# Mutating a nanobody against a mycobacterial IPT/TIG domain

The target is an IPT/TIG domain-containing protein from Mycobacterium.

Target sequence: MANDAPDAPAPPPQPAPPAGPVITAVGGRVLITGAGFLPNHSVTVRITRAGDDIADYLTYTTDADGRLSATLPPTAVAETAQIAASDHRPDPHGDHGLLWSNTVTVADGA

Starting nanobody, numbered sequentially along the chain: QVQLVESGGGLVQPGRSLRLSCAASGYTIRNSLLAWYRQAPGKQRELVASIFPNGFSNYADSVKGRFTISRDNGKNTVYLQMNSLKPEDTAVYYCNVNTSSYWGQGTQVTVSS

All structures and binding effects described here are computed, and none is measured.

## F56M and Y102Q

What happens when two of the nanobody's aromatic residues become flexible ones? Phe56, in CDR2, rests against the target's His88 and Leu98, while Tyr102, in CDR3, only grazes the target's Asp53.

Together, F56M and Y102Q are predicted to be neutral, and the starting design stays. Met56 keeps His88 but loses Leu98, Gln102 finds no stable partner, and the binder's Ser100 leaves Asp53. Methionine may be a passable substitute for the ring, though the two mutations could also offset each other.

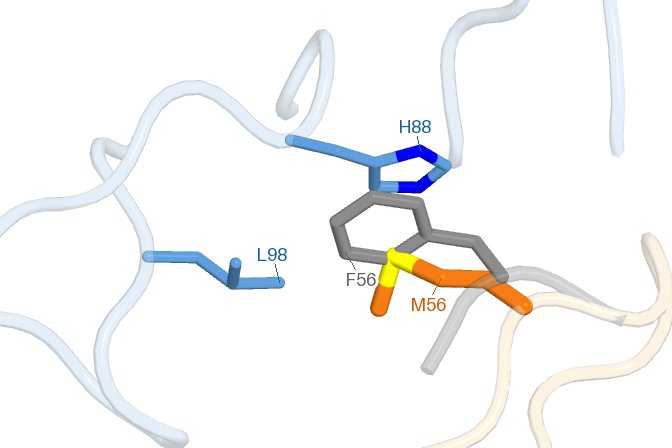
F56M beside the target's His88 and Leu98, with the old side chain in gray, the new one in orange and target residues in blue. Here and below, any dashes link polar atoms that lie close in one sampled model; the description keeps to bonds found in a majority of the models.

## F56P and N98Y

How does a proline in CDR2 combine with a tyrosine in CDR3? F56P replaces the ring lying against the target's His88 and Leu98. N98Y replaces an asparagine that touches the target's Ile54, Ala55 and Tyr57 and hydrogen-bonds to the Ala55 backbone.

Predicted binding is reduced, and the pair is dropped. The model cannot place this nanobody reliably. Proline might distort CDR2, or tyrosine might crowd the interface, but this step cannot separate the two.

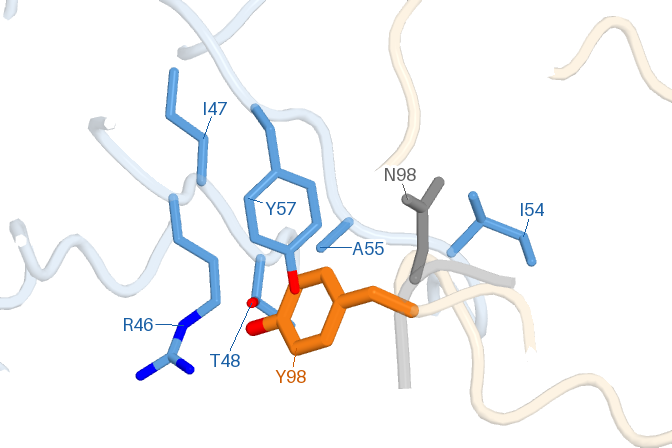
N98Y overlaid on the earlier design's pose, near the target's Ile54, Ala55 and Tyr57.

## F56V

Can valine do the job of the binder's Phe56? F56V keeps the position hydrophobic but shortens the side chain facing the target's His88 and Leu98.

Computed binding goes down, with no dependable binding geometry, so Phe56 stays. Since methionine was tolerated here alongside Y102Q, reach probably matters more than aromaticity. Valine is short and branches right beside the backbone.

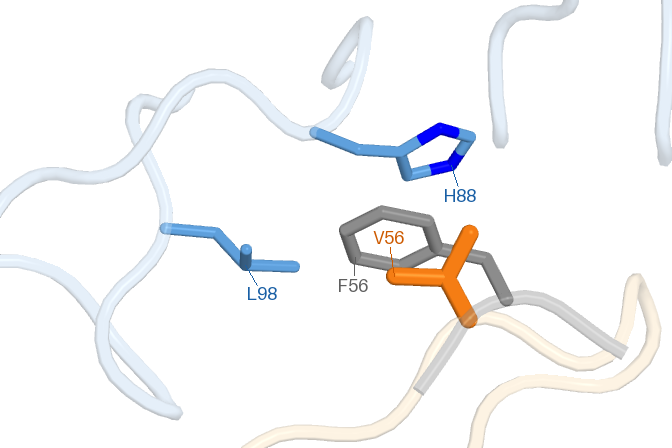
F56V with the target's His88 and Leu98.

## P53R

What does a long, charged side chain do in place of the CDR2 proline? P53R replaces the binder's Pro53, which sits against the target's Tyr57.

The variant is predicted to bind worse and is set aside. Its position on the target is uncertain, so there are no new contacts to read. Proline both restrains a loop and offers a compact nonpolar surface to an aromatic ring, and losing either could be the cost.

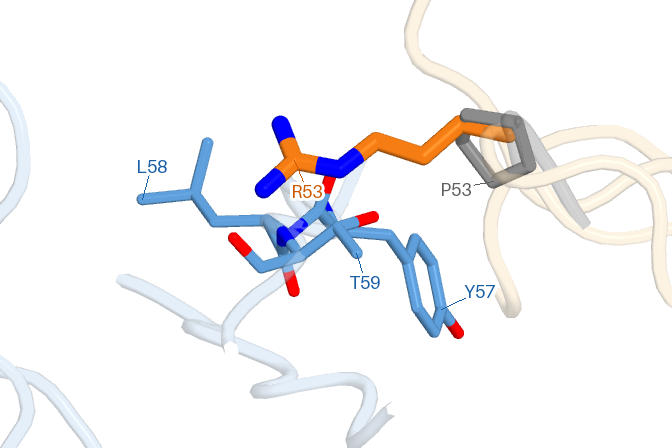
P53R overlaid on the earlier design's pose, beside the target's Tyr57, Leu58 and Thr59.

## Y102H

Does ring size matter at the end of CDR3? Y102H puts histidine in place of the tyrosine that brushes the target's Asp53.

The mutation is predicted to be beneficial, making this the best design so far. His102 settles against the target's Ile54, and nearby contacts rearrange. The binder's Asn98 gains a hydrogen bond to the target's His96, giving up its Ala55 bond and its packing on Tyr57. The binder's Thr99 bonds to the Asp53 backbone, while Ser100 loses touch with that residue. The gain may come from how CDR3 sits as a whole, as much as from histidine itself.

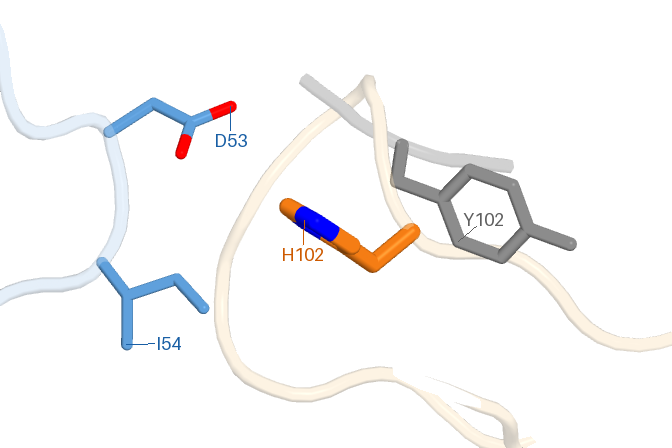
Y102H next to the target's Asp53 and Ile54.

## Y27T and N98R

What follows from shrinking one side chain and lengthening another? Y27T removes a CDR1 ring that leans on the target's Ile54. N98R replaces the asparagine now hydrogen-bonded to the target's Tyr57 and His96.

Predicted binding is sharply reduced, no convincing complex emerges, and neither mutation is kept. Threonine may leave Ile54 poorly covered, or arginine's broad charged tip may not fit. Either or both could be responsible.

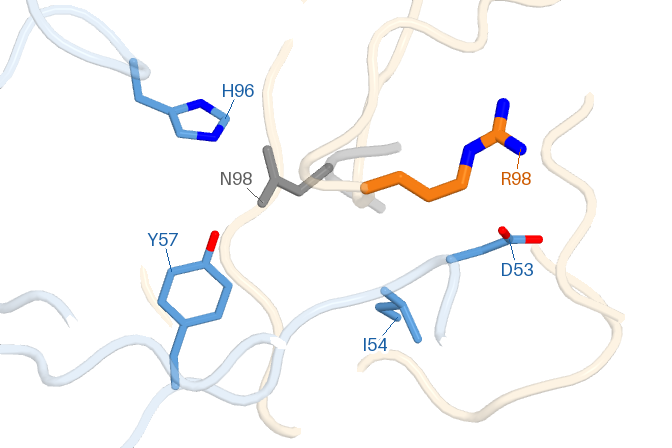
N98R among the target's Asp53, Ile54, Tyr57 and His96.

## N54A

How much does the polar side chain at binder position 54 contribute? N54A trims a CDR2 asparagine that hydrogen-bonds to the target's Ser42 and lies against Thr59.

The mutation is predicted to be deleterious, so Asn54 remains. Alanine cannot bond to Ser42 and hardly reaches Thr59, which probably explains the loss. Elsewhere, the binder's Asn98 trades its His96 bond for its earlier contacts with the target's Ala55 backbone and Tyr57.

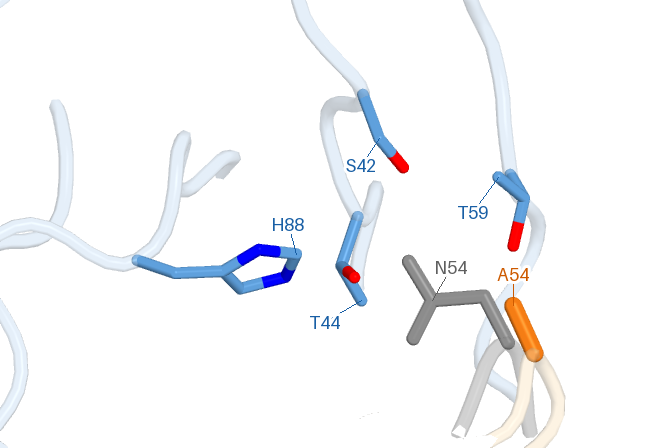
N54A with the target's Ser42, Thr44, Thr59 and His88.

## L33D

Does a negative charge suit binder position 33? L33D replaces a CDR1 leucine that nestles against the target's Tyr57 and His96.

Computed binding falls steeply, the model finds no trustworthy arrangement, and the leucine is retained. Aspartate is similarly branched but strongly prefers water. Putting it against these two rings likely sacrifices nonpolar packing and buries a poorly compensated charge.

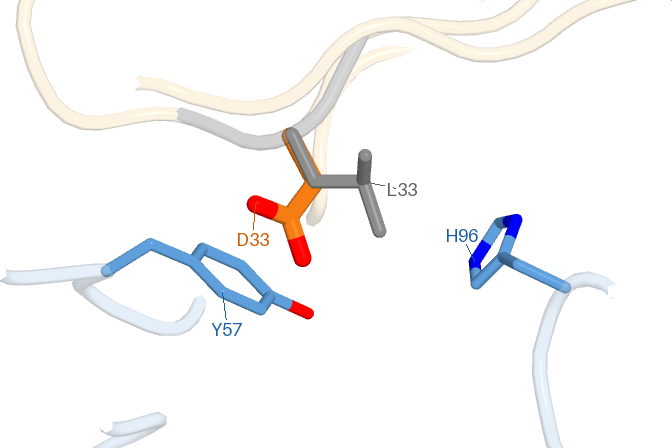
L33D overlaid on the earlier design's pose, by the target's Tyr57 and His96.

## S50Y

What does a much larger residue do at the start of CDR2? S50Y replaces the binder's Ser50, which has only a faint contact with the target's His96.

This variant is predicted to bind far better and becomes the best design so far, carrying Y102H with it. Tyr50 lies against His96 and hydrogen-bonds to its backbone, a bond the binder's Asn58 no longer makes. In CDR3, Ser100 regains the target's Asp53 as Thr99 loses its bond there. Tyrosine probably fills space that serine left empty, with the ring supplying packing and the hydroxyl a polar anchor.

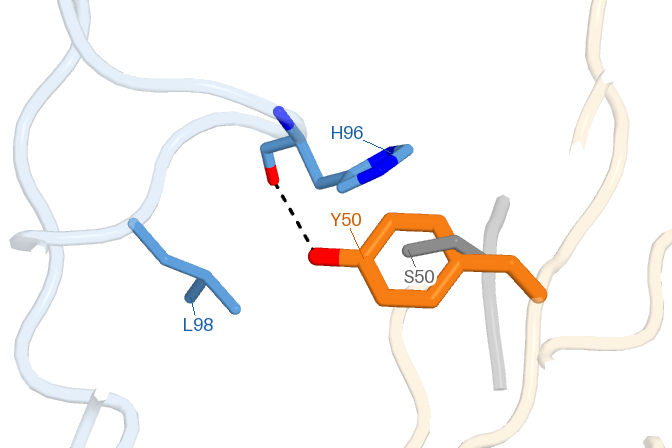
S50Y with the target's His96 and Leu98.

## F52D

Can a small acidic residue take the place of the binder's Phe52? F52D removes a CDR2 ring surrounded by the target's Thr44, Tyr57, His88, Leu98 and Trp100.

The mutation is predicted to be strongly deleterious and is discarded. No reliable complex is modelled. This largely aromatic and nonpolar patch seems to need a broad hydrophobic partner, and aspartate is both too small and charged.

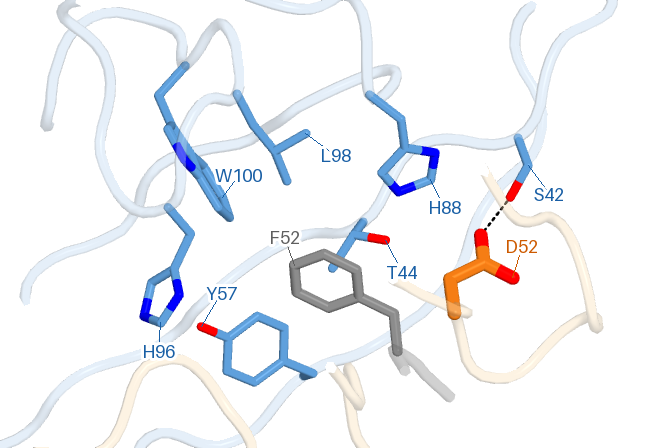
F52D amid the target's Thr44, Tyr57, His88, Leu98 and Trp100.

## F52I

What if the replacement is hydrophobic instead? F52I presents isoleucine where the binder's ring meets the target's Thr44, Tyr57, His88, Leu98 and Trp100.

Again the variant is predicted to bind far worse, without a settled position on the target, and Phe52 stays. Charge therefore need not be the whole story for aspartate. Both results suggest that the patch needs the size and flat shape of an aromatic ring.

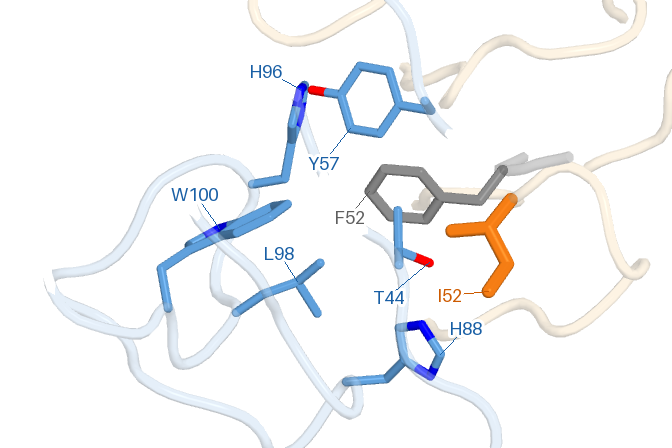
F52I with the target's Thr44, Tyr57, His88, Leu98 and Trp100.

## N98K and T99D

How do adjacent opposite charges fare in CDR3? N98K replaces an asparagine that currently touches the target's Ile54 and Tyr57 and bonds to the Ala55 backbone. T99D replaces a threonine that just skims the target's His96.

Predicted binding is improved, and both mutations join the best design so far. Lys98 packs against His96, and Asp99 hydrogen-bonds to it. Closer engagement of that histidine may outweigh the lost asparagine contacts, but the credit belongs to the pair.

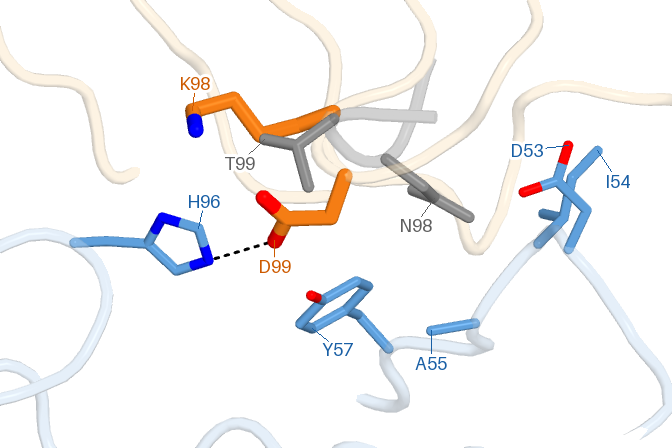
N98K and T99D near the target's Ile54, Ala55, Tyr57 and His96.

## K98L

Does the charge on the binder's Lys98 matter? K98L puts a purely nonpolar residue where lysine rests against the target's His96.

Predicted binding is essentially unchanged, so lysine is kept. Leucine makes the same contact with His96. This suggests that lysine's hydrocarbon stem is the useful part and that its charge is dispensable.

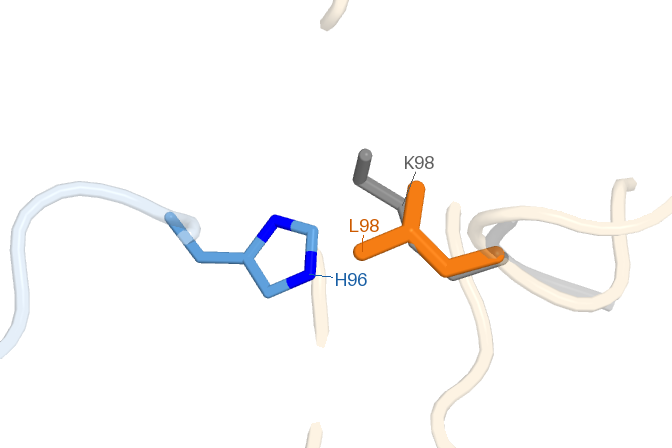
K98L against the target's His96.

## D99S

And what about the neighboring negative charge? D99S replaces the binder's aspartate that hydrogen-bonds to the target's His96.

This mutation is predicted to be neutral, and Asp99 stays. Serine makes only glancing contact with the target's Asp53 and His96, but the binder's Lys98 picks up a hydrogen bond to His96. That exchange may compensate, and aspartate does not appear essential.

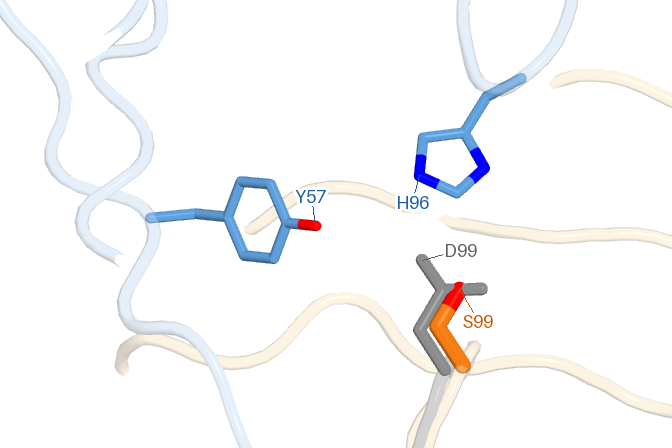
D99S with the target's Tyr57 and His96.

## N54K

Can a longer polar residue serve at binder position 54? N54K replaces the asparagine that bonds to the target's Ser42 and touches Thr59.

Computed binding goes down, and the mutation is not adopted. Lysine still rests on Thr59 but makes no bond to Ser42. Alanine lost the same bond, so the likely requirement is a short polar group placed to meet that serine.

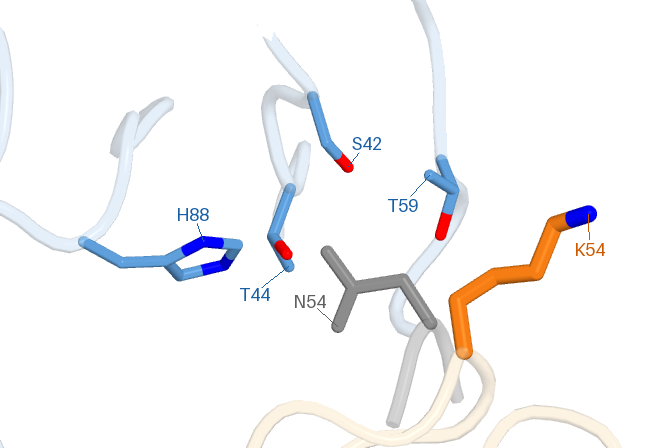
N54K beside the target's Ser42, Thr44, Thr59 and His88.

## P53T

How does a small hydroxyl-bearing residue compare with the binder's Pro53? P53T replaces the rigid ring that sits on the target's Tyr57.

The variant is predicted to bind worse, so proline remains. Yet threonine keeps the Tyr57 packing and adds hydrogen bonds to the target's Tyr57 backbone and Thr59. The contacts do not explain the loss. With arginine also unfavorable here, proline's value may lie in holding CDR2 in shape.

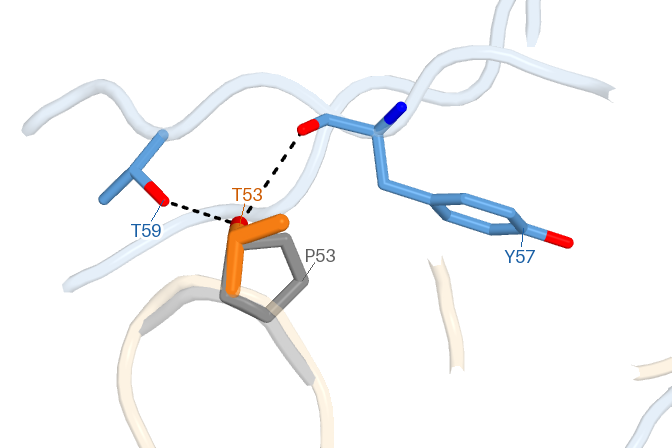
P53T with the target's Tyr57 and Thr59.

## Y50R and F52R

What happens when two CDR2 rings become arginines? Y50R removes the tyrosine that packs against the target's His96 and bonds to its backbone. F52R removes the phenylalanine now touching the target's Thr44, Tyr57, Leu98 and Trp100.

Predicted binding is greatly reduced, the placement becomes unreliable, and both rings are kept. The other substitutions at position 52 suggest that losing Phe52 could be enough to explain this, so the effect of Arg50 alone is unknown.

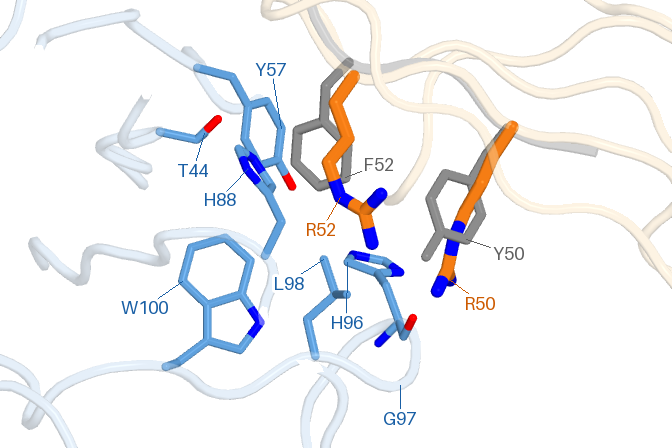
Y50R and F52R overlaid on the earlier design's pose, near the target's Thr44, Tyr57, His96, Leu98 and Trp100.

## H102Y

What does the original tyrosine do in the altered CDR3? H102Y replaces the binder's His102, which now hydrogen-bonds to the target's Asp53 and leans on Ile54.

The reversal is predicted to be neutral, and histidine stays. Tyrosine loses the hydrogen bond but packs against both Asp53 and Ile54, which it did not do in the starting design. Histidine's earlier advantage thus seems to depend on the surrounding residues, and here either ring can reach Ile54.

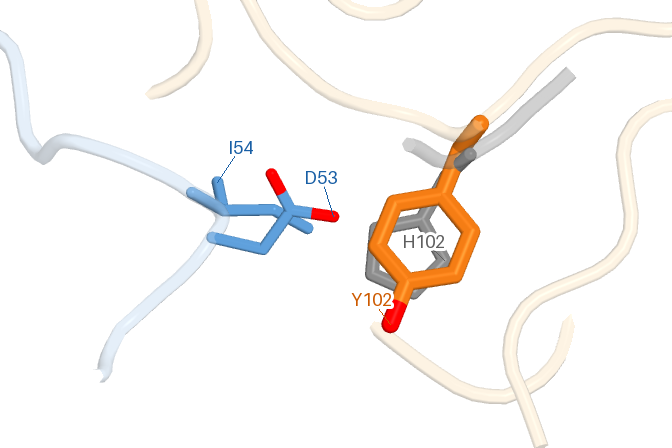
H102Y next to the target's Asp53 and Ile54.

## The resulting nanobody

The best design overall carries S50Y, N98K, T99D and Y102H. It is predicted to bind far better than the starting nanobody, and its interface is modelled with confidence.

Final sequence: QVQLVESGGGLVQPGRSLRLSCAASGYTIRNSLLAWYRQAPGKQRELVAYIFPNGFSNYADSVKGRFTISRDNGKNTVYLQMNSLKPEDTAVYYCNVKDSSHWGQGTQVTVSS

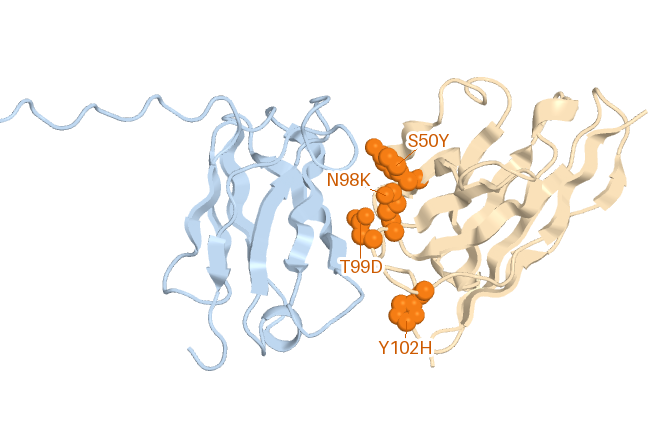
The whole final complex, with the target in pale blue, the nanobody in pale orange and the side chains that differ from the start as orange spheres.

## What this target wants from a binder

The predictions favor an interface built around two aromatic residues in CDR2. Phe52 covers the target's Thr44, Tyr57, Leu98 and Trp100, while Tyr50 packs against the target's His96 and bonds to its backbone. Around them, the favored binder residues are a nonpolar Leu33 against Tyr57 and His96, a rigid Pro53 against Tyr57, and Asn54 bonded to Ser42. Position 56 appears to need a hydrophobic side chain long enough to reach the target's His88, such as phenylalanine or possibly methionine.

CDR3 is more forgiving in these models. Lysine or leucine at 98 can rest on the target's His96, aspartate or serine serves at 99, and histidine or tyrosine at 102 can cover the target's Ile54. The final model also retains the binder's Tyr27 on Ile54, a backbone bond from Asn31 to the target's Tyr57, and bonds from Ser101 to the target's Asp53, though none of these was tested alone.

The predictions argue against aspartate at binder positions 33 and 52, giving up the ring at 52 even for isoleucine, shortening 56 to valine, and losing the Ser42 bond at 54. They also favor keeping Pro53, even when a replacement offers extra hydrogen bonds.